The target is a DUF4136 domain-containing protein from unclassified Desulfobulbaceae.

Target sequence: MFKAKYFLPLFFVLFFLCSCGHKAAMVSSWVDSSGPDYHACDVLVIGVSKSEVVAKLWEAIFVEQFSAAGVQASANSVVIGHVPEPDRRSVEAAIQKAGAATVLITHVIDSSAETSTRPGFIRYEPGGFSHSLYGYYGRTYRAVYTPPLDVTRTTIRLETNLYDVAAARLIWSAQTEVRNPKLLRTDFGRVVGLLMTDMNKQGLLP

Starting nanobody, numbered sequentially: DVQLQESGGGLVQAGGSLRLSCAASGSISSHFILGWWRQAPGKEREFVARIMNDGSTLLADSVKGRFTISIDSAENTLALQMNRLKPEDTAVYYCFAMRGLLYWGQGTQVTVSS

In silico complex, binder last:
Amino acid sequence: MFKAKYFLPLFFVLFFLCSCGHKAAMVSSWVDSSGPDYHACDVLVIGVSKSEVVAKLWEAIFVEQFSAAGVQASANSVVIGHVPEPDRRSVEAAIQKAGAATVLITHVIDSSAETSTRPGFIRYEPGGFSHSLYGYYGRTYRAVYTPPLDVTRTTIRLETNLYDVAAARLIWSAQTEVRNPKLLRTDFGRVVGLLMTDMNKQGLLP
Amino acid sequence: DVQLQESGGGLVQAGGSLRLSCAASGSISSHFILGWWRQAPGKEREFVARIMNDGSTLLADSVKGRFTISIDSAENTLALQMNRLKPEDTAVYYCFAMRGLLYWGQGTQVTVSS
């Protein structure tokens, strides 16, 4: 079998490396240091969204990552069904049904779209064109202007809060940003990974 | 994209020991969480153990005192040392790693005979 397999893997690796970029960032976090040592445990996960698909995906990814860390968690959409705008009554019902000790809620706090212009640039190419019928006799160089390109960037700012149910207290809060989200498992997984990392750093995971 | 490969499974008598290894396609110490789950026939997957990048560990109550999880940085592997094995430990053992995303291995069979 000839070397075709070595060329294919190398080509794919280079292509993937060129496409890697940061889409998610931790903006800030806060933890309650004035009370007892709280932990994320028996977590009810609530993704606030009018889109059922978005809420379910966010909740499922968070539950999956809690489970990998050895923390029991439940998706709000599984416990009581999707609620587009959770209120006190729906949250209390989900807490009781799930037997939750803590609640993790994520919602959008800002959504912005910024259009930026990539600068145009000039390069010189041989084979410029004369305005006359007889202008072919000399090679001419002309400036080739690549016009500015308008690029729209979408940034979604999320707030994720962790509450202790028994104390009815906010025990941790974090803000994250996602640039140009495509509602993919990988995009949400990156954000959830940042949040899980911060919760561990703050001593909130077992 | 992370690829995980388990090894070290097999058949062992009750009371025996096995050591599972998990190799990752990249630096294993760069993952936030590494660990093991298992699935017995006809049962749901269950948590076994995990280790975080700060070295903190958590083991399921059913395996505490018998199993030890560790990272071997020199070999670039995650290890699960399983001592005093019981027939109830018979399962397919899956390695997992989390670095922004959660990745799973293919699994390795562990069989403990009475």

Every structure and every verdict on binding here comes from computation, not measurement.

Our first mutant puts p.Phe32Tyr, p.Met98Lys and p.Gly100Asn into the binder. Its Met98 rests against target Gln65, while Phe32 grazes target Thr197, and Gly100 skims Gln65, Gly189, Arg190 and Gly193. Compared with the starting design, these mutations produce much looser predicted binding. No reliable bound arrangement emerges. Perhaps the new charge or added bulk fits poorly, but we cannot separate the causes. The start remains the current lead.

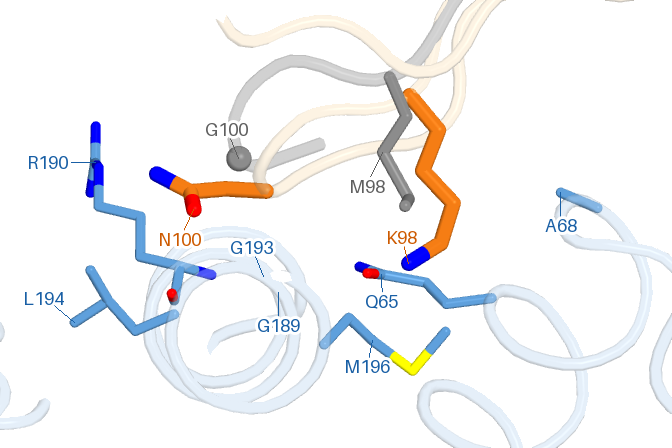
Binder p.Met98Lys and p.Gly100Asn near target Gln65, Gly189 and Arg190, with old side chains gray, new ones orange and target residues blue. The close-ups each come from a single predicted structure, whose polar contacts are dashed; the text follows the consensus of the predictions, so the two can differ.

Next come p.Arg50Gln, p.Phe96Tyr and p.Leu102Val. Binder Arg50 hydrogen-bonds to the target backbone at Ala69 and Pro206, Phe96 meets target Ala68, and Leu102 covers Glu64 and Ala68. The changes likely make this a far looser binder than the current lead. The model cannot place it with confidence; glutamine may be too short to span arginine's partners.

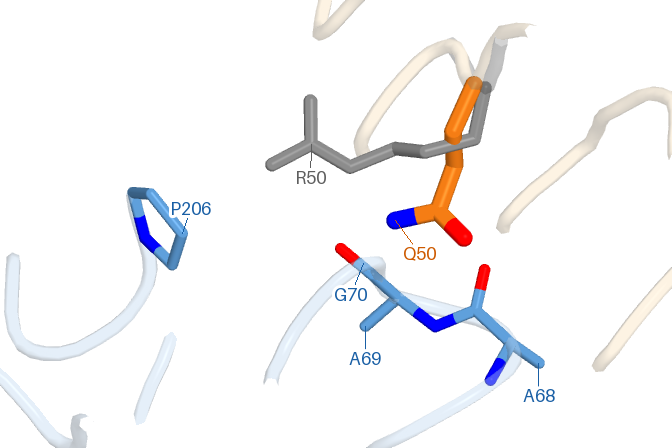
Binder p.Arg50Gln near target Ala69 and Pro206.

Now take p.Arg50Lys, p.Asn53Pro and p.Leu58Phe. Besides that same arginine, we replace Asn53, which brushes target Asn200, and Leu58, which lies on target Gly70. This binder is predicted to stick far worse than the current lead. There is no dependable complex to inspect. Lysine keeps the charge but lacks arginine's broad hydrogen-bonding head, and proline could distort CDR2.

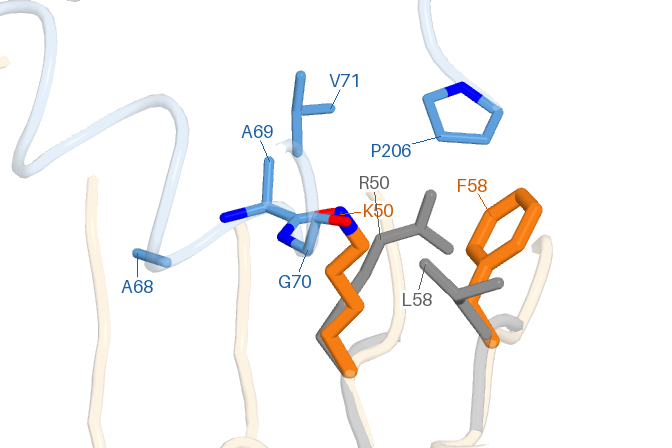
Binder p.Arg50Lys and p.Leu58Phe near target Ala69, Gly70 and Pro206.

What about p.Phe32Tyr, p.Leu58Ile and p.Phe96Val? The old residues touch target Thr197 (faintly), Gly70 and Ala68, respectively. Against the current lead, the set produces much looser computed binding. Its placement is uncertain, though shrinking binder Phe96 could leave a gap over the alanine.

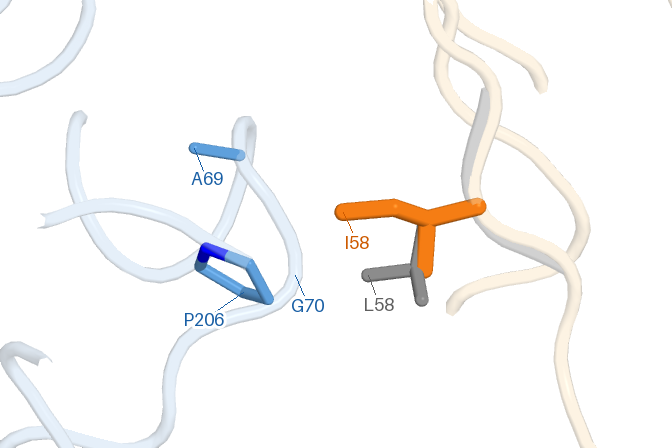
Binder p.Leu58Ile near target Gly70 and Pro206.

Consider p.Ile33Phe, p.Met52Trp and p.Met98Val. Binder Ile33 only just reaches target Ala68 and Ala69, Met52 sits on Asn200 and Leu205, and Met98 on Gln65. These mutations likely make a far tighter binder than the current lead, and all carry forward. Phe33 now presses on target Gln65 and both alanines. Trp52 adds target Met196 and Thr197 and hydrogen-bonds to Asn200, while Val98 retains Gln65. The large rings plausibly fill spare space, although no mutation is tested alone.

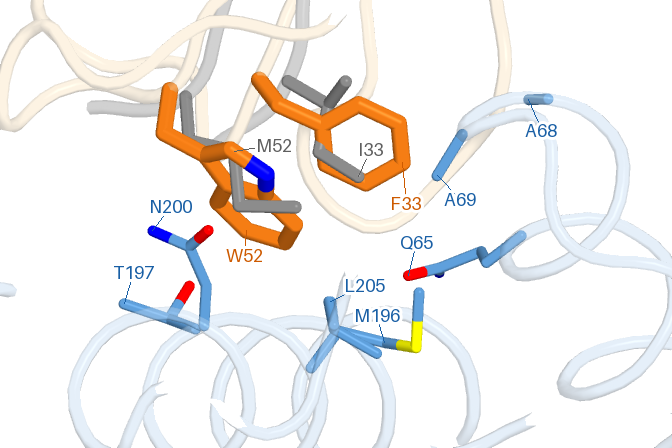
Binder p.Met52Trp and p.Ile33Phe near target Ala68, Ala69, Met196 and Asn200.

We turn to p.Ser29Asp, p.Phe96Trp and p.Leu101Ser. Binder Ser29 has no lasting contact, Phe96 meets target Ala68, and Leu101 now leans on target Arg185 and Thr186. The binder bearing them is expected to stick far worse than the current lead. No convincing complex forms in the model. Tryptophan may crowd the alanine, and serine offers little of leucine's nonpolar surface.

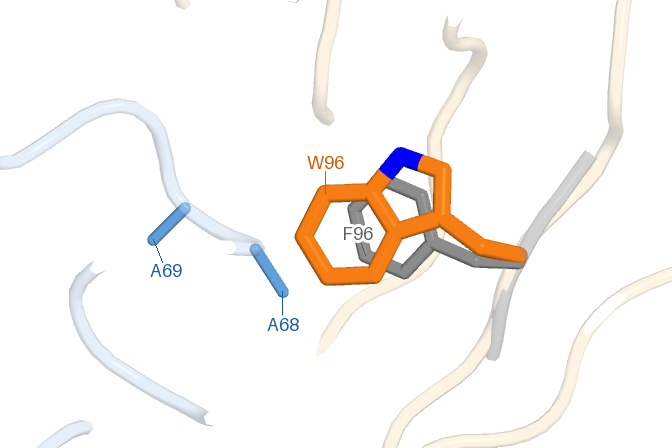
Binder p.Phe96Trp near target Ala68 and Ala69.

Another mutant combines p.Phe32Leu, p.Trp52Val and p.Leu102His. Binder Phe32 now lies on target Gly193 and Leu194, Trp52 on the patch around Asn200, and Leu102 on Glu64 and Ala68. Relative to the current lead, this produces much looser predicted binding. We get no trustworthy geometry, but valine is probably too small to cover tryptophan's patch.

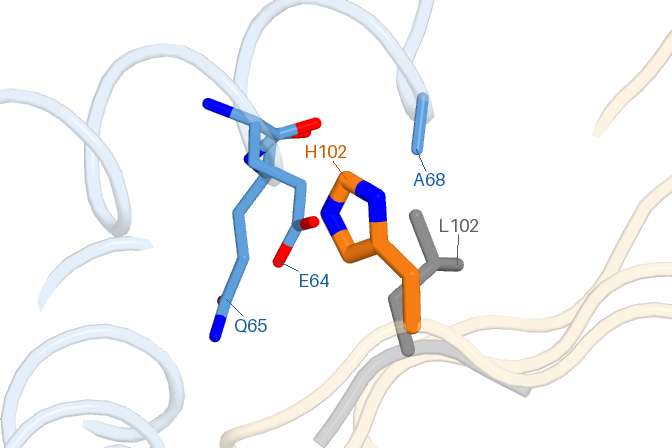
Binder p.Leu102His near target Glu64 and Ala68.

Now try p.Phe32Asn with p.Leu58Arg, replacing the ring on target Gly193 and Leu194 and a leucine that now touches target Pro206. The pair likely makes a tighter binder than the current lead, and both are kept. Asn32 hydrogen-bonds to the Gly193 backbone, Arg58 stays against Pro206, and the binder's Gly100 backbone bonds to target Gln65. Glycine leaves its backbone accessible, which may suit a polar partner, but either mutation could be responsible.

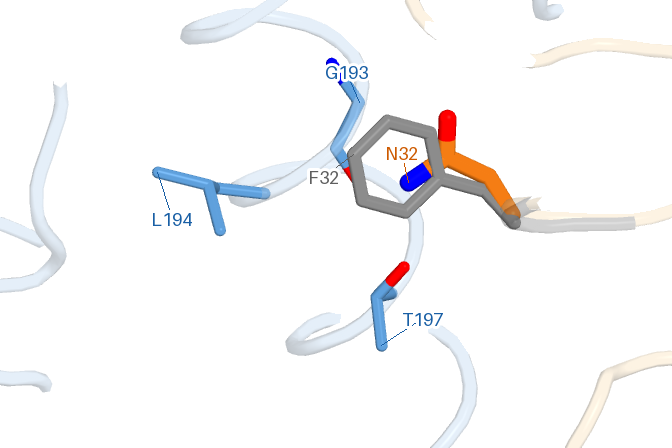
Binder p.Phe32Asn near target Gly193 and Leu194.

Here are p.Trp52Tyr, p.Asp54Leu and p.Val98Ser. Binder Trp52 spans target Met196, Thr197, Asn200 and Leu205, Asp54 grazes Asn200, and Val98 meets Gln65. This binder is modelled as sticking far worse than the current lead. Tyr52 loses Met196, Thr197 and the hydrogen bond to Asn200, and Leu54 finds no stable partner. Ser98 does bond to Gln65, but the lost packing may outweigh that.

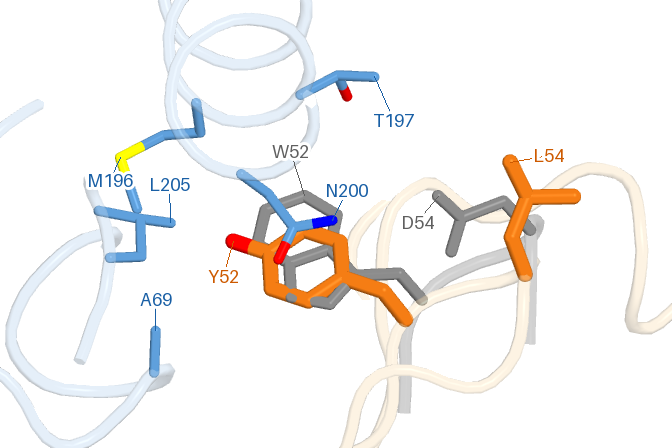
Binder p.Trp52Tyr and p.Asp54Leu near target Met196, Thr197 and Asn200.

With p.His31Phe, p.Arg99Asn and p.Gly100Ser, we replace two residues without persistent contacts and a glycine whose backbone bonds to target Gln65. Compared with the current lead, they produce tighter predicted binding, and all carry forward. Ser100 nestles against target Thr186, Gly189 and Arg190, Asn99 makes only glancing contact, and Phe31 has no regular partner. Serine may fill a small gap. Notice that the gain comes even as binder Asn32 loses its hydrogen bond.

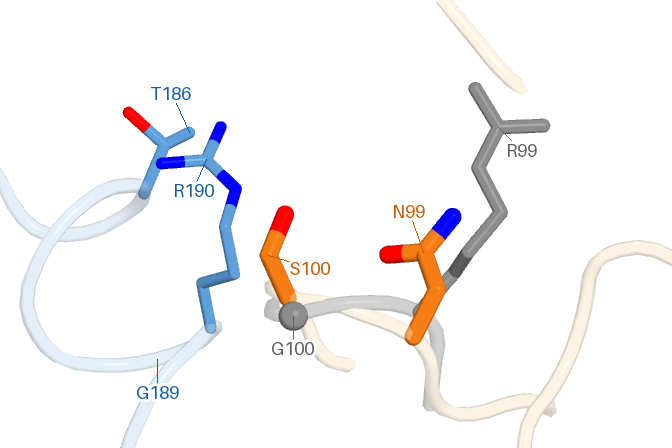
Binder p.Gly100Ser and p.Arg99Asn near target Thr186, Gly189 and Arg190.

Next are p.Asn32Arg, p.Trp52Phe and p.Asn99Gly. Binder Asn32 skims target Gly193 and Thr197, Trp52 holds its patch around Asn200, and Asn99 brushes Gln65 and Gly189. These likely leave the binder neither tighter nor looser than the current lead, which stays. Arg32 lies along target Gly193 and Leu194. Phe52 keeps tryptophan's packing partners without its hydrogen bond, suggesting that coverage matters more.

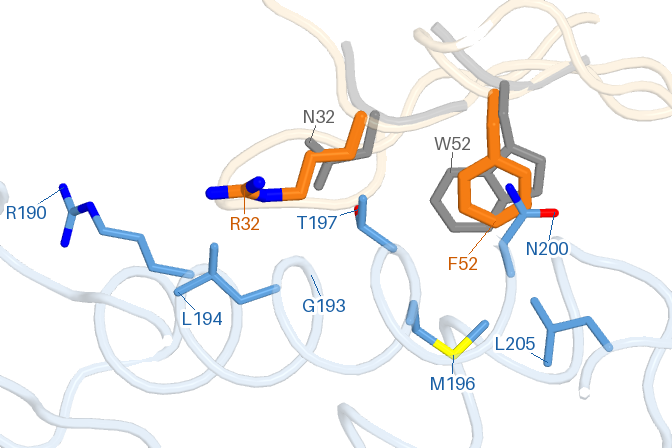
Binder p.Trp52Phe and p.Asn32Arg near target Gly193, Leu194, Met196 and Asn200.

Take p.Arg50Trp, p.Trp52Glu and p.Asp54Ser. Binder Arg50 now bonds to the target backbone at Ala69, Leu205 and Pro206, while Trp52 covers the Asn200 patch and Asp54 grazes it. The binder bearing these is predicted to stick far worse than the current lead. It finds no credible placement. Tryptophan probably cannot reproduce arginine's bonds, and glutamate would bring charge to a partly greasy surface.

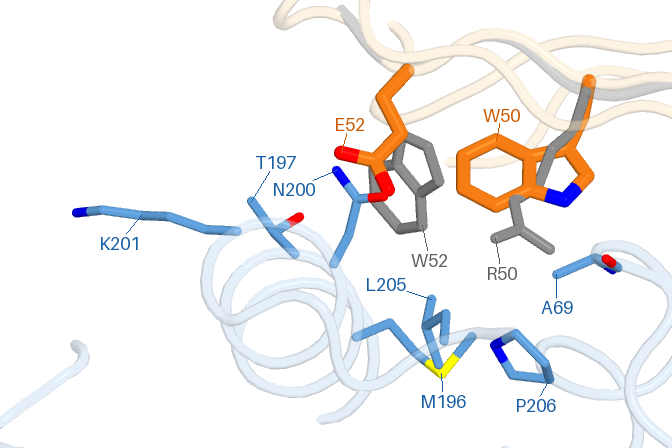
Binder p.Arg50Trp and p.Trp52Glu near target Ala69, Met196, Leu205 and Pro206.

How about p.Arg50Lys with p.Leu102Phe? These replace that backbone-binding arginine and the leucine over target Glu64 and Ala68. Against the current lead, they produce much looser computed binding. The complex is unresolved by the model. Charge alone may not suffice at binder position 50, although the bulkier Phe102 could also be to blame.

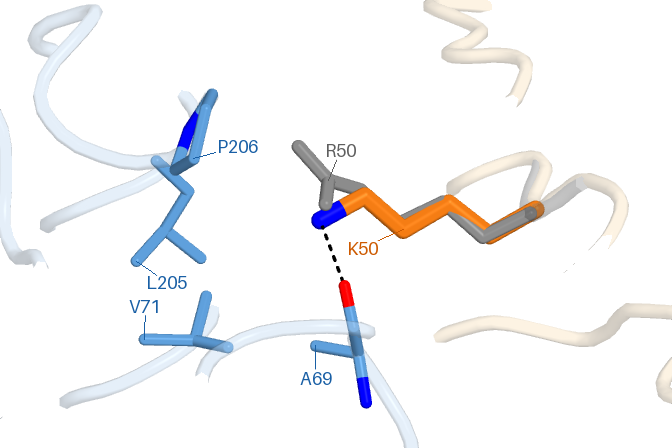
Binder p.Arg50Lys near target Ala69, Leu205 and Pro206.

We move to p.Asn32Gln, p.Ser56Leu and p.Arg58Tyr. Binder Asn32 lightly touches target Gly193 and Thr197, Ser56 hydrogen-bonds to Asn200, and Arg58 to the Pro206 backbone. The changes likely make a looser binder than the current lead. Gln32 gains a bond to the Gly193 backbone, but Leu56 and Tyr58 lose their predecessors' bonds, and binder Arg50 loses its bond to target Leu205. That thinner polar network may explain the decline.

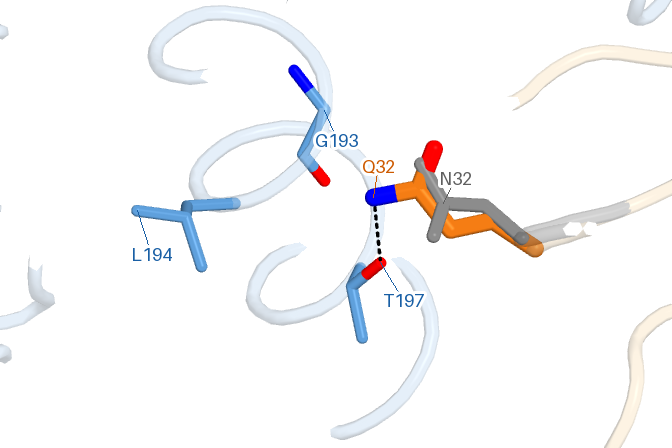
Binder p.Asn32Gln near target Gly193 and Thr197.

Now consider p.Ser30Asp, p.Trp52Phe and p.Asn99Gly. Binder Ser30 has no consistent partner, Trp52 covers the patch around target Asn200, and Asn99 skims target Gln65 and Gly189. This binder is expected to stick about as well as the current lead, which we keep. Phe52 again preserves the packing, and binder Phe33 picks up target Gln65 and Met196, perhaps offsetting the missing hydrogen bond.

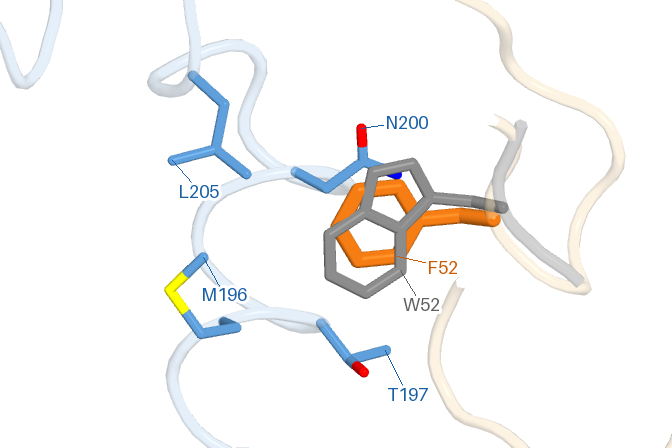
Binder p.Trp52Phe near target Met196, Thr197, Asn200 and Leu205.

The best design overall therefore carries p.His31Phe, p.Phe32Asn, p.Ile33Phe, p.Met52Trp, p.Leu58Arg, p.Met98Val, p.Arg99Asn and p.Gly100Ser. Its interface is modelled with confidence, and it is predicted to bind far more tightly than the start.

Final sequence: DVQLQESGGGLVQAGGSLRLSCAASGSISSFNFLGWWRQAPGKEREFVARIWNDGSTRLADSVKGRFTISIDSAENTLALQMNRLKPEDTAVYYCFAVNSLLYWGQGTQVTVSS

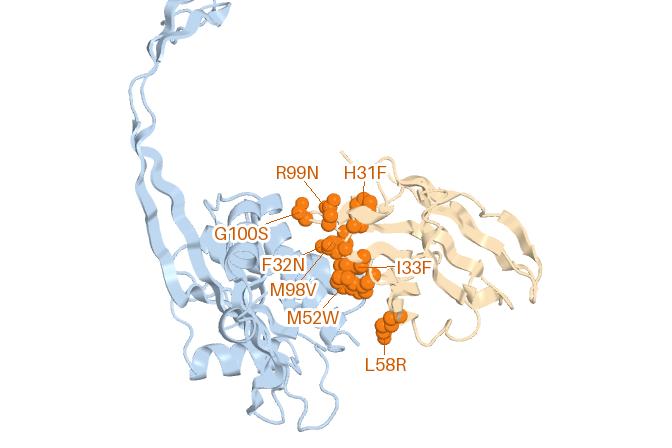
The final complex, with the target pale blue, the binder pale orange and side chains changed from the start as orange spheres.

So what does this target want? The predictions favor aromatic cover over its small Ala68, Ala69 and Gly70, supplied by binder Phe33, Trp37, Phe47 and Phe96. At binder position 52 they favor tryptophan or phenylalanine, spanning target Met196, Thr197, Asn200 and Leu205. They also favor hydrogen-bonding partners: binder Arg50 for the target backbone at Ala69, Leu205 and Pro206, Arg58 for Pro206, and Ser56 for Asn200. In CDR3, they favor modest side chains: Val98 on target Gln65, Ser100 by Gly189, Leu101 on Arg185 and Thr186, and Leu102 on Glu64 and Ala68.

The predictions argue against replacing binder Arg50, Phe96 or either of those leucines, against valine, glutamate or tyrosine at 52, and against lysine or serine at 98. Because the mutations always come in groups, each of these preferences remains an inference.